Reshaping a minibinder for an anti-sigma factor antagonist

The target is an anti-sigma factor antagonist from Eubacteriales bacteria, or possibly one domain of it. The binder is a 90-residue miniprotein.

Target sequence: MNILKVKDKDCMTIALEGRLDTVTAPEMVETVKELDCKELVVDLEKLEYISSAGLRALLVCKKAADQCGASFCVKNPTQPVFEVMRMSGFDKVLTIQRD

Starting binder: GPPISARVESLERARETENYVVYRARVRLRVNGEEHEEELYVAVLKDEPGPFKNGYFTIFPAEPPEGADIEEKFELLLEKAEHVEAALAQ

Here is the predicted structure of the unmutated complex.
């Protein structure tokens, strides 16, 4: 899994590529340990697959944003990732934005 | 010690979507020494790049949580699901 962090002023964007699962989730969680921003965006445009551990890692990121007073959203999940988020009801827990 | 362990007792094909074959799983969970039986959905991705498609599961409860504490409920359910996911991957 590739993770790209981009901070522009008060907006942190974390872009993921590949798979977010039990093996890769710890790396993502590490990226938000010392979060300091007003907006956290997780870009899923290049994420091919997400497991339950991956969904939980997104909740950890949302909690980190809440703790520092930042807004949180997930952007542009791929069709398979969006479908499983919808099936699980996970889309009720966080904001999903699609272009 | 490990707070959660899981055993999958059965998988029954429930439906097929555009990207997934979804199974209904009956699982036995042990949480801090207490055993519980639960019914979960296991969504298996149909199209994976490469030869290792098997073993990738997204597991979620049959009834999505609702209400004011939905985040906390989801976090607990997903923690259980991670252990079921690990058990299926064996």
């Amino acid at each position: 899994m590739n993770i790209l962090k981009v901070k522009d002023k008060d907006c942190m964007t974390i872009a993921l590529e590949g798979r977010l699962d039990t093996v890769t989730a710890p790396e993502m969680v590490e990226t938000v340990k010392e979060l300091d921003c007003k907006e956290l965006v997780v870009d899923l445009e290049k994420l091919e697959y997400i497991s339950s551990a991956g969904l939980r890692a997104l909740l950890v990121c949302k909690k980190a944003a809440d703790q520092c007073g930042a807004s949180f959203c997930v952007k542009n999940p791929t069709q398979p990732v969006f479908e499983v988020m919808r099936m699980s009801g996970f889309d009720k827990v966080l904001t999903i934005q699609r272009d | 010690g490990p707070p959660i362990s899981a055993r999958v007792e059965s998988l029954e094909r429930a439906r097929e979507t555009e990207n997934y074959v979804v199974y209904r799983a009956r699982v036995r969970l042990r949480v801090n020494g207490e055993e519980h039986e639960e019914e979960l959905y296991v969504a298996v991705l149909k199209d994976e790049p490469g030869p290792f498609k098997n073993g990738y599961f997204t597991i979620f409860p049959a009834e999505p949580p609702e209400g004011a504490d939905i985040e906390e409920k989801f976090e607990l359910l997903l923690e259980k699901a991670e252990h079921v996911e690990a058990a299926l991957a064996q």

The site on the target combines a loop around Y49, a helical stretch from S52 to K63, and a largely hydrophobic surface from P80 to V93. The binder meets it with a small sheet, nearby loops and a helix. Each design below mutates the running best and is compared with it. All structures and outcomes come from computer predictions of the interface, not from measurements.

What does P49K do in a binder loop? Result: predicted affinity is essentially unchanged. Neither proline nor lysine makes lasting contact with the target, so the new charge has no evident partner. P49 stays.

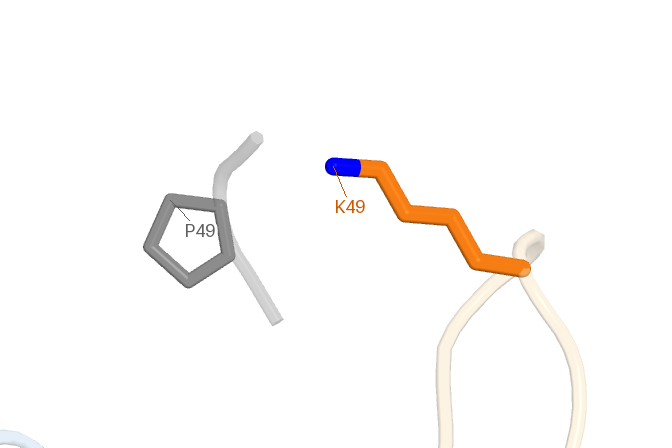
P49K, with the old binder overlaid on the new pose and no target residue close enough to draw; close-ups show old side chains in gray, new ones in orange and target residues in blue. In every panel, a dashed line is a polar contact in that particular model; a bond that most other predictions lack is treated as absent in the text.

How does A43F+L78K fare? Result: the pair is expected to hurt badly, and no reliable binding arrangement emerges. The binder's L78, on the helix, had nestled against the target's S52, L55, R56 and F90, while A43, on the third strand, only grazed V84 and M87. Lysine may bring charge into a greasy patch, and phenylalanine may crowd the sheet. Both are dropped.

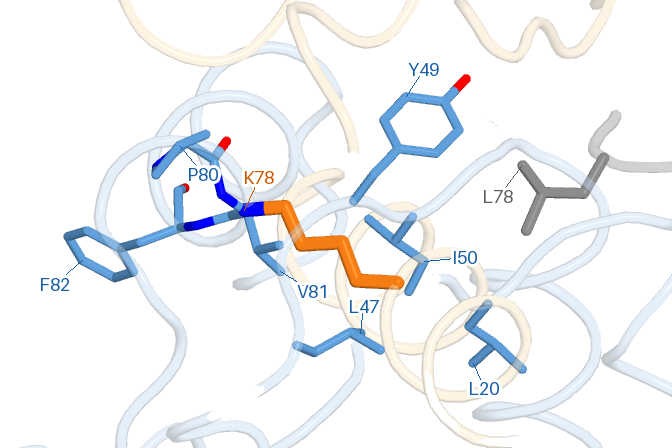
L78K, overlaid on the earlier pose, near the target's I50, P80 and V81.

What about I70E+F74I, both on the helix? Result: this is computed to be strongly unfavorable, with no dependable pose. The binder's I70 had rested against the target's K92 and V93, and F74 against G89, F90 and V93. Trading a hydrophobic group for an acid while shrinking its neighbor plausibly undermines this patch. Neither is kept.

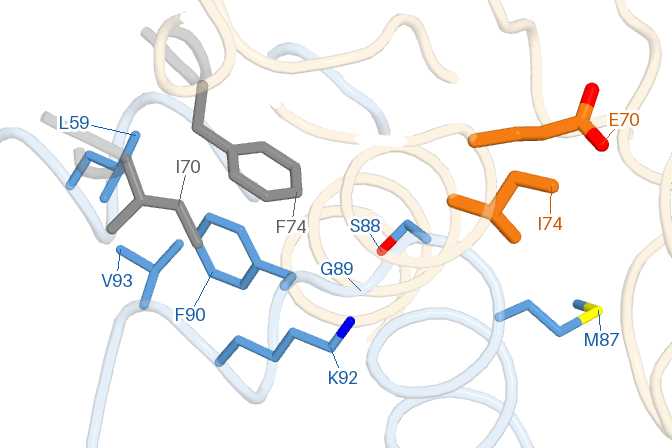
I70E+F74I, overlaid on the earlier pose, near the target's G89, F90 and V93.

Does the loop mutation G55E matter? Result: the modelled interaction holds about level. Glycine had no persistent contact here, whereas glutamate hydrogen bonds to the target's R19 and Y49 through its backbone. Such bonds need no acidic side chain, and they bring no clear gain. G55 stays.

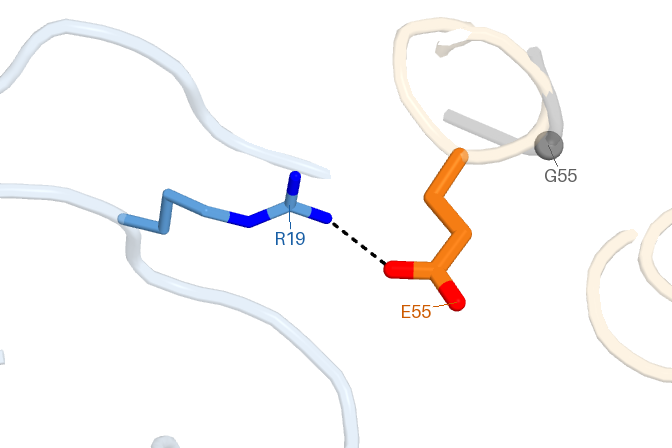
G55E beside the target's R19.

What happens with F74L+L78M on the helix? Result: the modelled interaction gets stronger. The binder's L74 keeps the target's F90 and V93 but lets go of G89, and M78 touches the same residues that leucine did. Elsewhere, the binder's E85 gains a hydrogen bond to the target's S52. A smaller side chain beside a more flexible one may let the helix settle better, though neither can be credited alone. This becomes the running best.

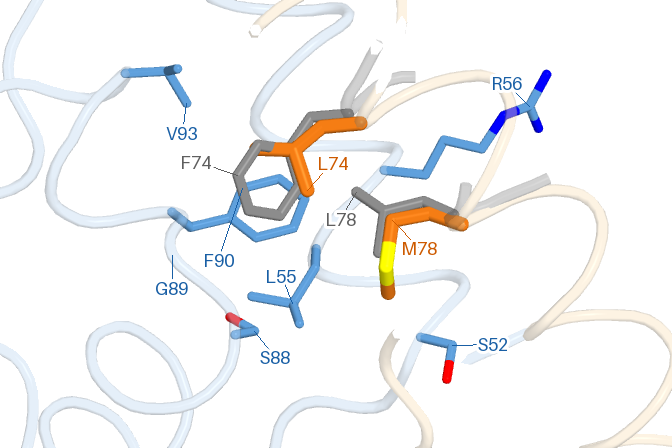
F74L+L78M with the target's L55, R56, F90 and V93.

How does Y20V+E82H compare? Result: predicted affinity is much lower. On the second strand, the binder's Y20 had hydrogen bonded to the backbone of the target's P80 and lain across P80, E83, V84 and M87. Valine reaches only M87. On the helix, H82 loses glutamate's salt bridge to the target's R56 and its contact with A53. New contacts with the target's Y49 and R19 apparently cannot compensate, and the pair is discarded.

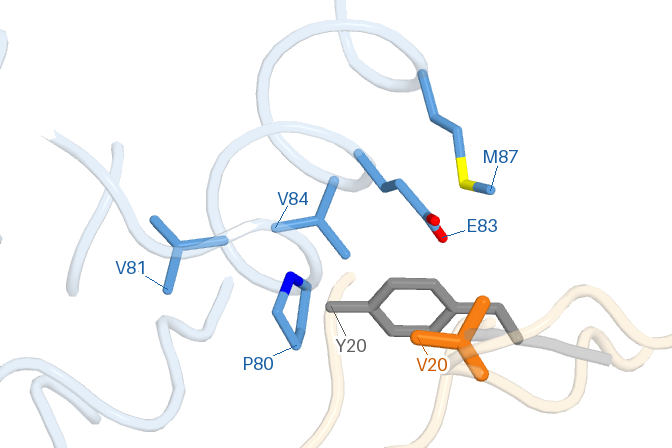
Y20V with the target's P80, E83, V84 and M87.

What does T58R+E82L bring? Result: it is expected to hurt severely, leaving the complex without a trustworthy pose. The binder's T58, on the fourth strand, had hydrogen bonded to the backbone of the target's I50 and fitted against S51 and V84. Arginine may be too long for that space, and leucine at 82 cannot form a salt bridge with the target's R56. The running best stands.

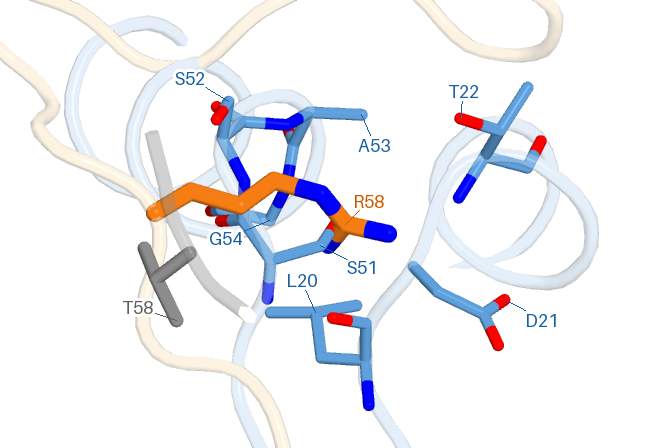
T58R, overlaid on the earlier pose, near the target's S51, S52 and A53.

And A68S+L74I? Result: the computed effect is highly unfavorable, and the binder's placement becomes uncertain. Its A68 sits in a loop without lasting target contact, while L74 had leaned on the target's F90 and V93. Isoleucine branches close to the backbone and suits helices less well than leucine. That makes I74 a suspect here and in I70E+F74I, but it is never tested alone. Both mutations are dropped.

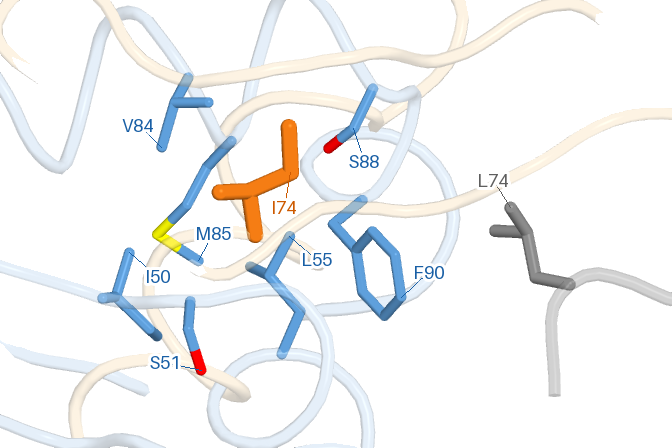
L74I, overlaid on the earlier pose, near the target's L55, S88 and F90.

What does L45M do on the third strand? Result: predicted affinity is higher. Leucine touched the target's P80, and methionine reaches Y49 as well. Its longer, flexible side chain probably lies well against the aromatic ring. M45 joins the running best.

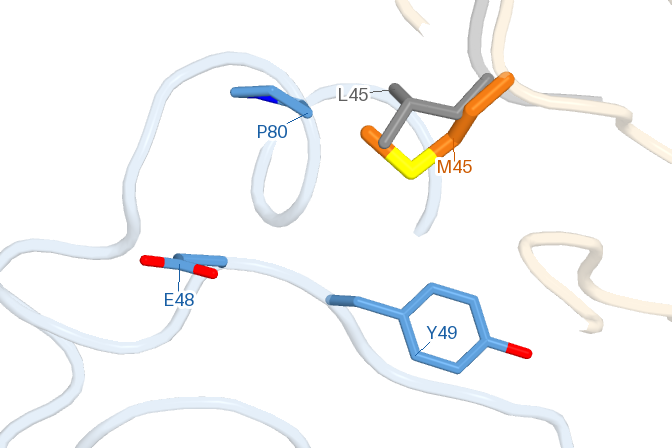
L45M with the target's E48, Y49 and P80.

What follows from E82R on the helix? Result: the modelled interaction gets weaker. Arginine still touches the target's A53, but the salt bridge to R56 gives way to a like charge. The binder's E79 picks up a bridge to R56, seemingly not enough, and its R15 and V22 lose the target's M87. E82 stays.

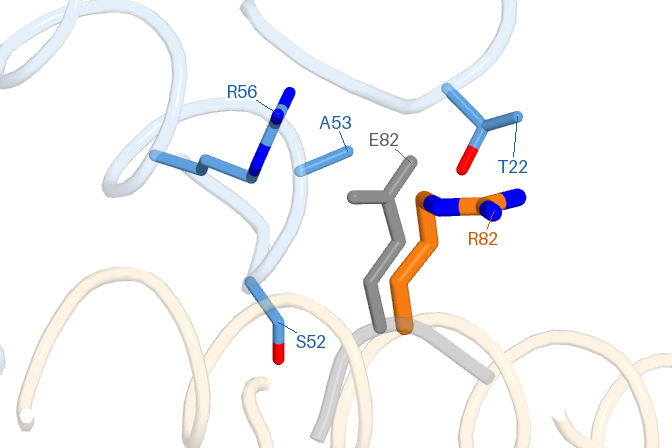
E82R with the target's A53 and R56.

How about I59W on the fourth strand? Result: predicted affinity falls sharply, and no convincing complex forms. The binder's I59 had bonded to the target's S52 through its backbone, which tryptophan could also do, so the contacts do not explain the loss. The large ring may disturb the strand or the binder's core. I59 is retained.

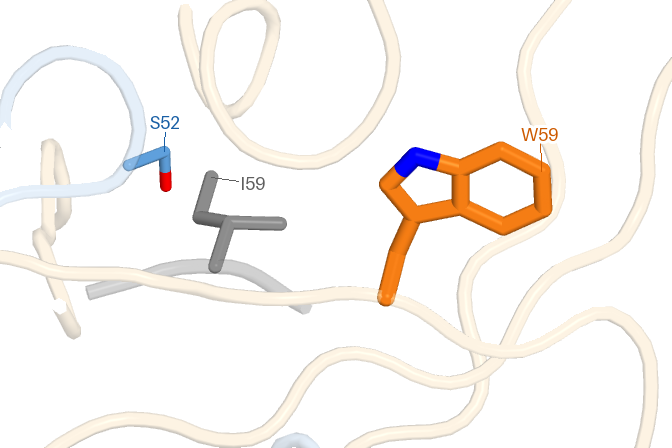
I59W, overlaid on the earlier pose, beside the target's S52.

What is the effect of R15K+V22E? Result: the modelled interaction gets much weaker. These binder residues, on the first and second strands, both touched the target's M87. Lysine loses that contact, while glutamate keeps it but sets a charge against a nonpolar side chain, probably a poor match. The binder's Y20 also loses its hydrogen bond to the target's P80. Neither is carried forward.

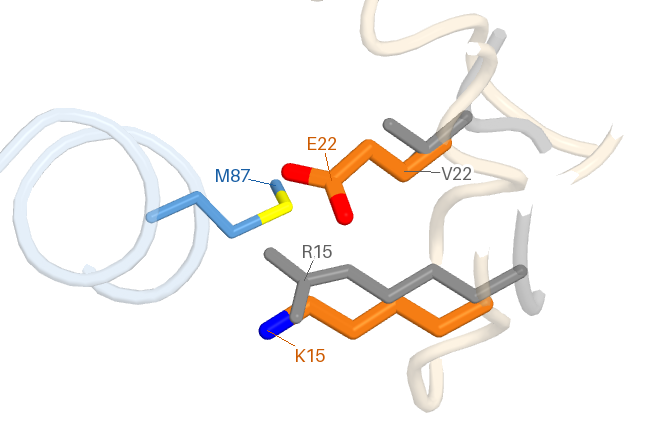
R15K+V22E around the target's M87.

How does A43G+E82D turn out? Result: it is computed to be unfavorable. Glycine gives up alanine's faint contact with the target's M87 and may loosen the third strand. Aspartate keeps the negative charge and still touches the target's A53, but the R56 salt bridge disappears, suggesting that reach matters as well as charge. The pair is set aside.

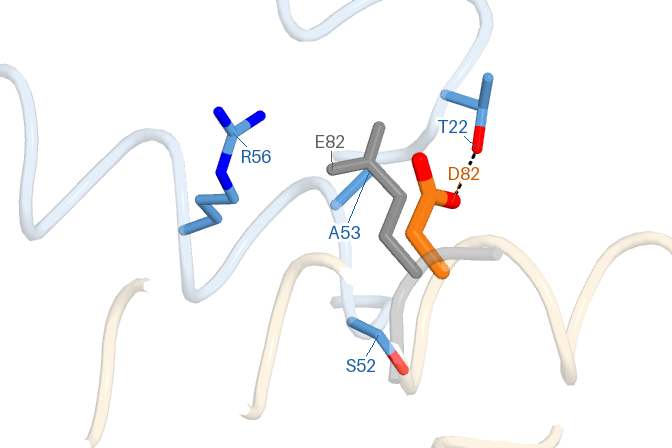
E82D with the target's A53 and R56.

What does P51S+E71I change? Result: the pair is expected to help. The binder's loop position 51 stays clear of the target either way. On the helix, E71 had a salt bridge with the target's K62 but also sat near the acidic D66. Isoleucine gives up both, keeps L59 and adds K63 and V93, while the binder's L74 now meets L59 too. Better hydrophobic contact and less repulsion are likely reasons, though the serine may contribute. Both enter the running best.

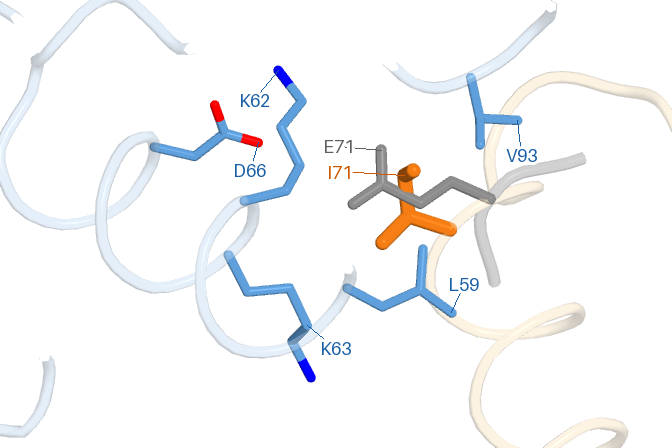
E71I with the target's L59, K62, K63, D66 and V93.

What about E75K on the helix? Result: predicted affinity is far lower, with no credible docking. The binder's E75 had formed salt bridges with the target's R56 and K63. Lysine cannot replace them and would probably repel both residues. E75 stays.

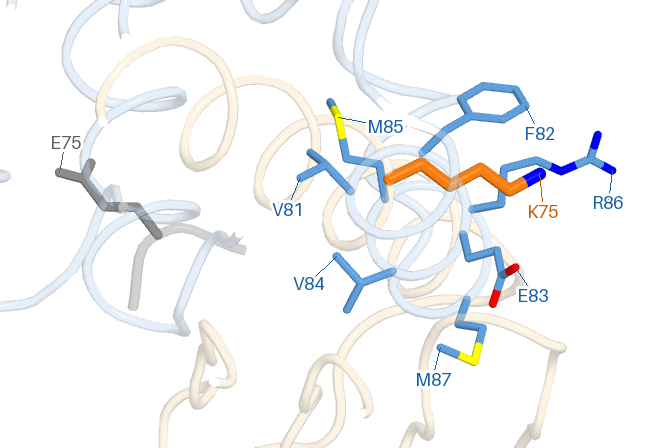
E75K, overlaid on the earlier pose, near the target's E83, R86 and M87.

How does I71E+E85D fare on the helix? Result: it is expected to hurt greatly, and the pose is no longer well defined. Position 71 of the binder gives up the isoleucine that met the target's L59, K63 and V93. E85 had hydrogen bonded to the target's S51 and S52, which aspartate may be too short to reach. Earlier designs docked with E71, so suspicion falls on D85, although it is not isolated. Both are dropped.

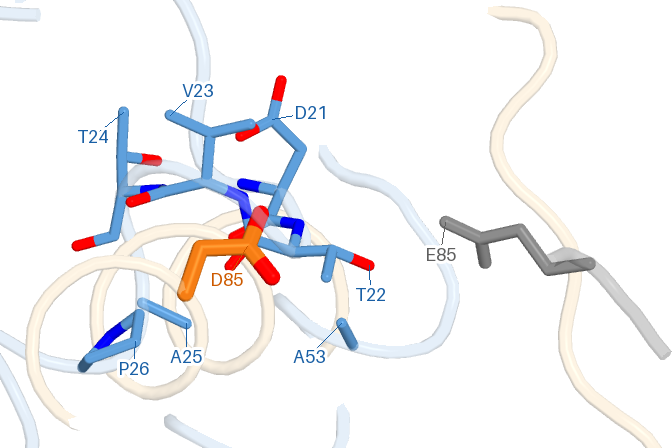
E85D, overlaid on the earlier pose, near the target's T22 and A53.

The best design overall carries L45M+P51S+E71I+F74L+L78M. Its interface is confidently modelled, and its predicted affinity is far higher than that of the start.

Final binder: GPPISARVESLERARETENYVVYRARVRLRVNGEEHEEELYVAVMKDEPGSFKNGYFTIFPAEPPEGADIIEKLELLMEKAEHVEAALAQ

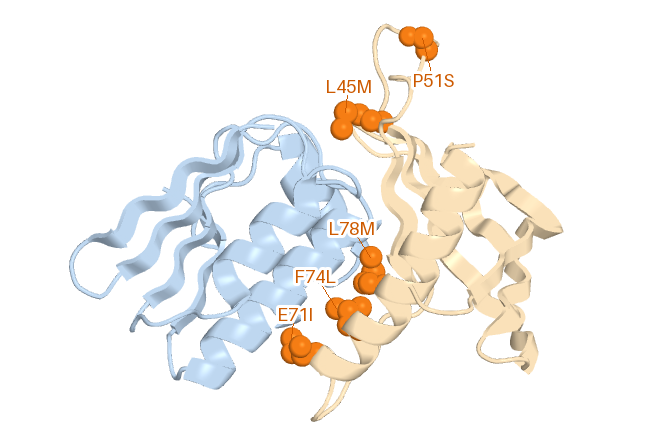
The final complex, with the target in pale blue, the binder in pale orange and the mutated side chains as orange spheres.

For this target, the predictions favor a helix that offers both hydrophobic and acidic side chains. The binder's I70, I71, L74 and M78 cover the target's L55, L59, F90 and V93. Alongside them, E75 and E82 pair with the target's R56, E75 also with K63, and E85 hydrogen bonds to S51 and S52.

On the sheet, they favor backbone hydrogen bonds from the binder's F57 and I59 to the target's Y49 and S52, with a compact T58 between them and a flexible M45 against the target's Y49. The binder's Y20 spans the target's P80 to M87, and its R15, V22 and F60 gather around M87.

The predictions argue against positive charge at binder positions 75 and 82, and against tryptophan at 59. Less certainly, because these mutations come in pairs, they disfavor shorter acids at 82 and 85, a small residue at 20, isoleucine at 74, bulk at 43 or 58, and charge at 22, 70 or 78.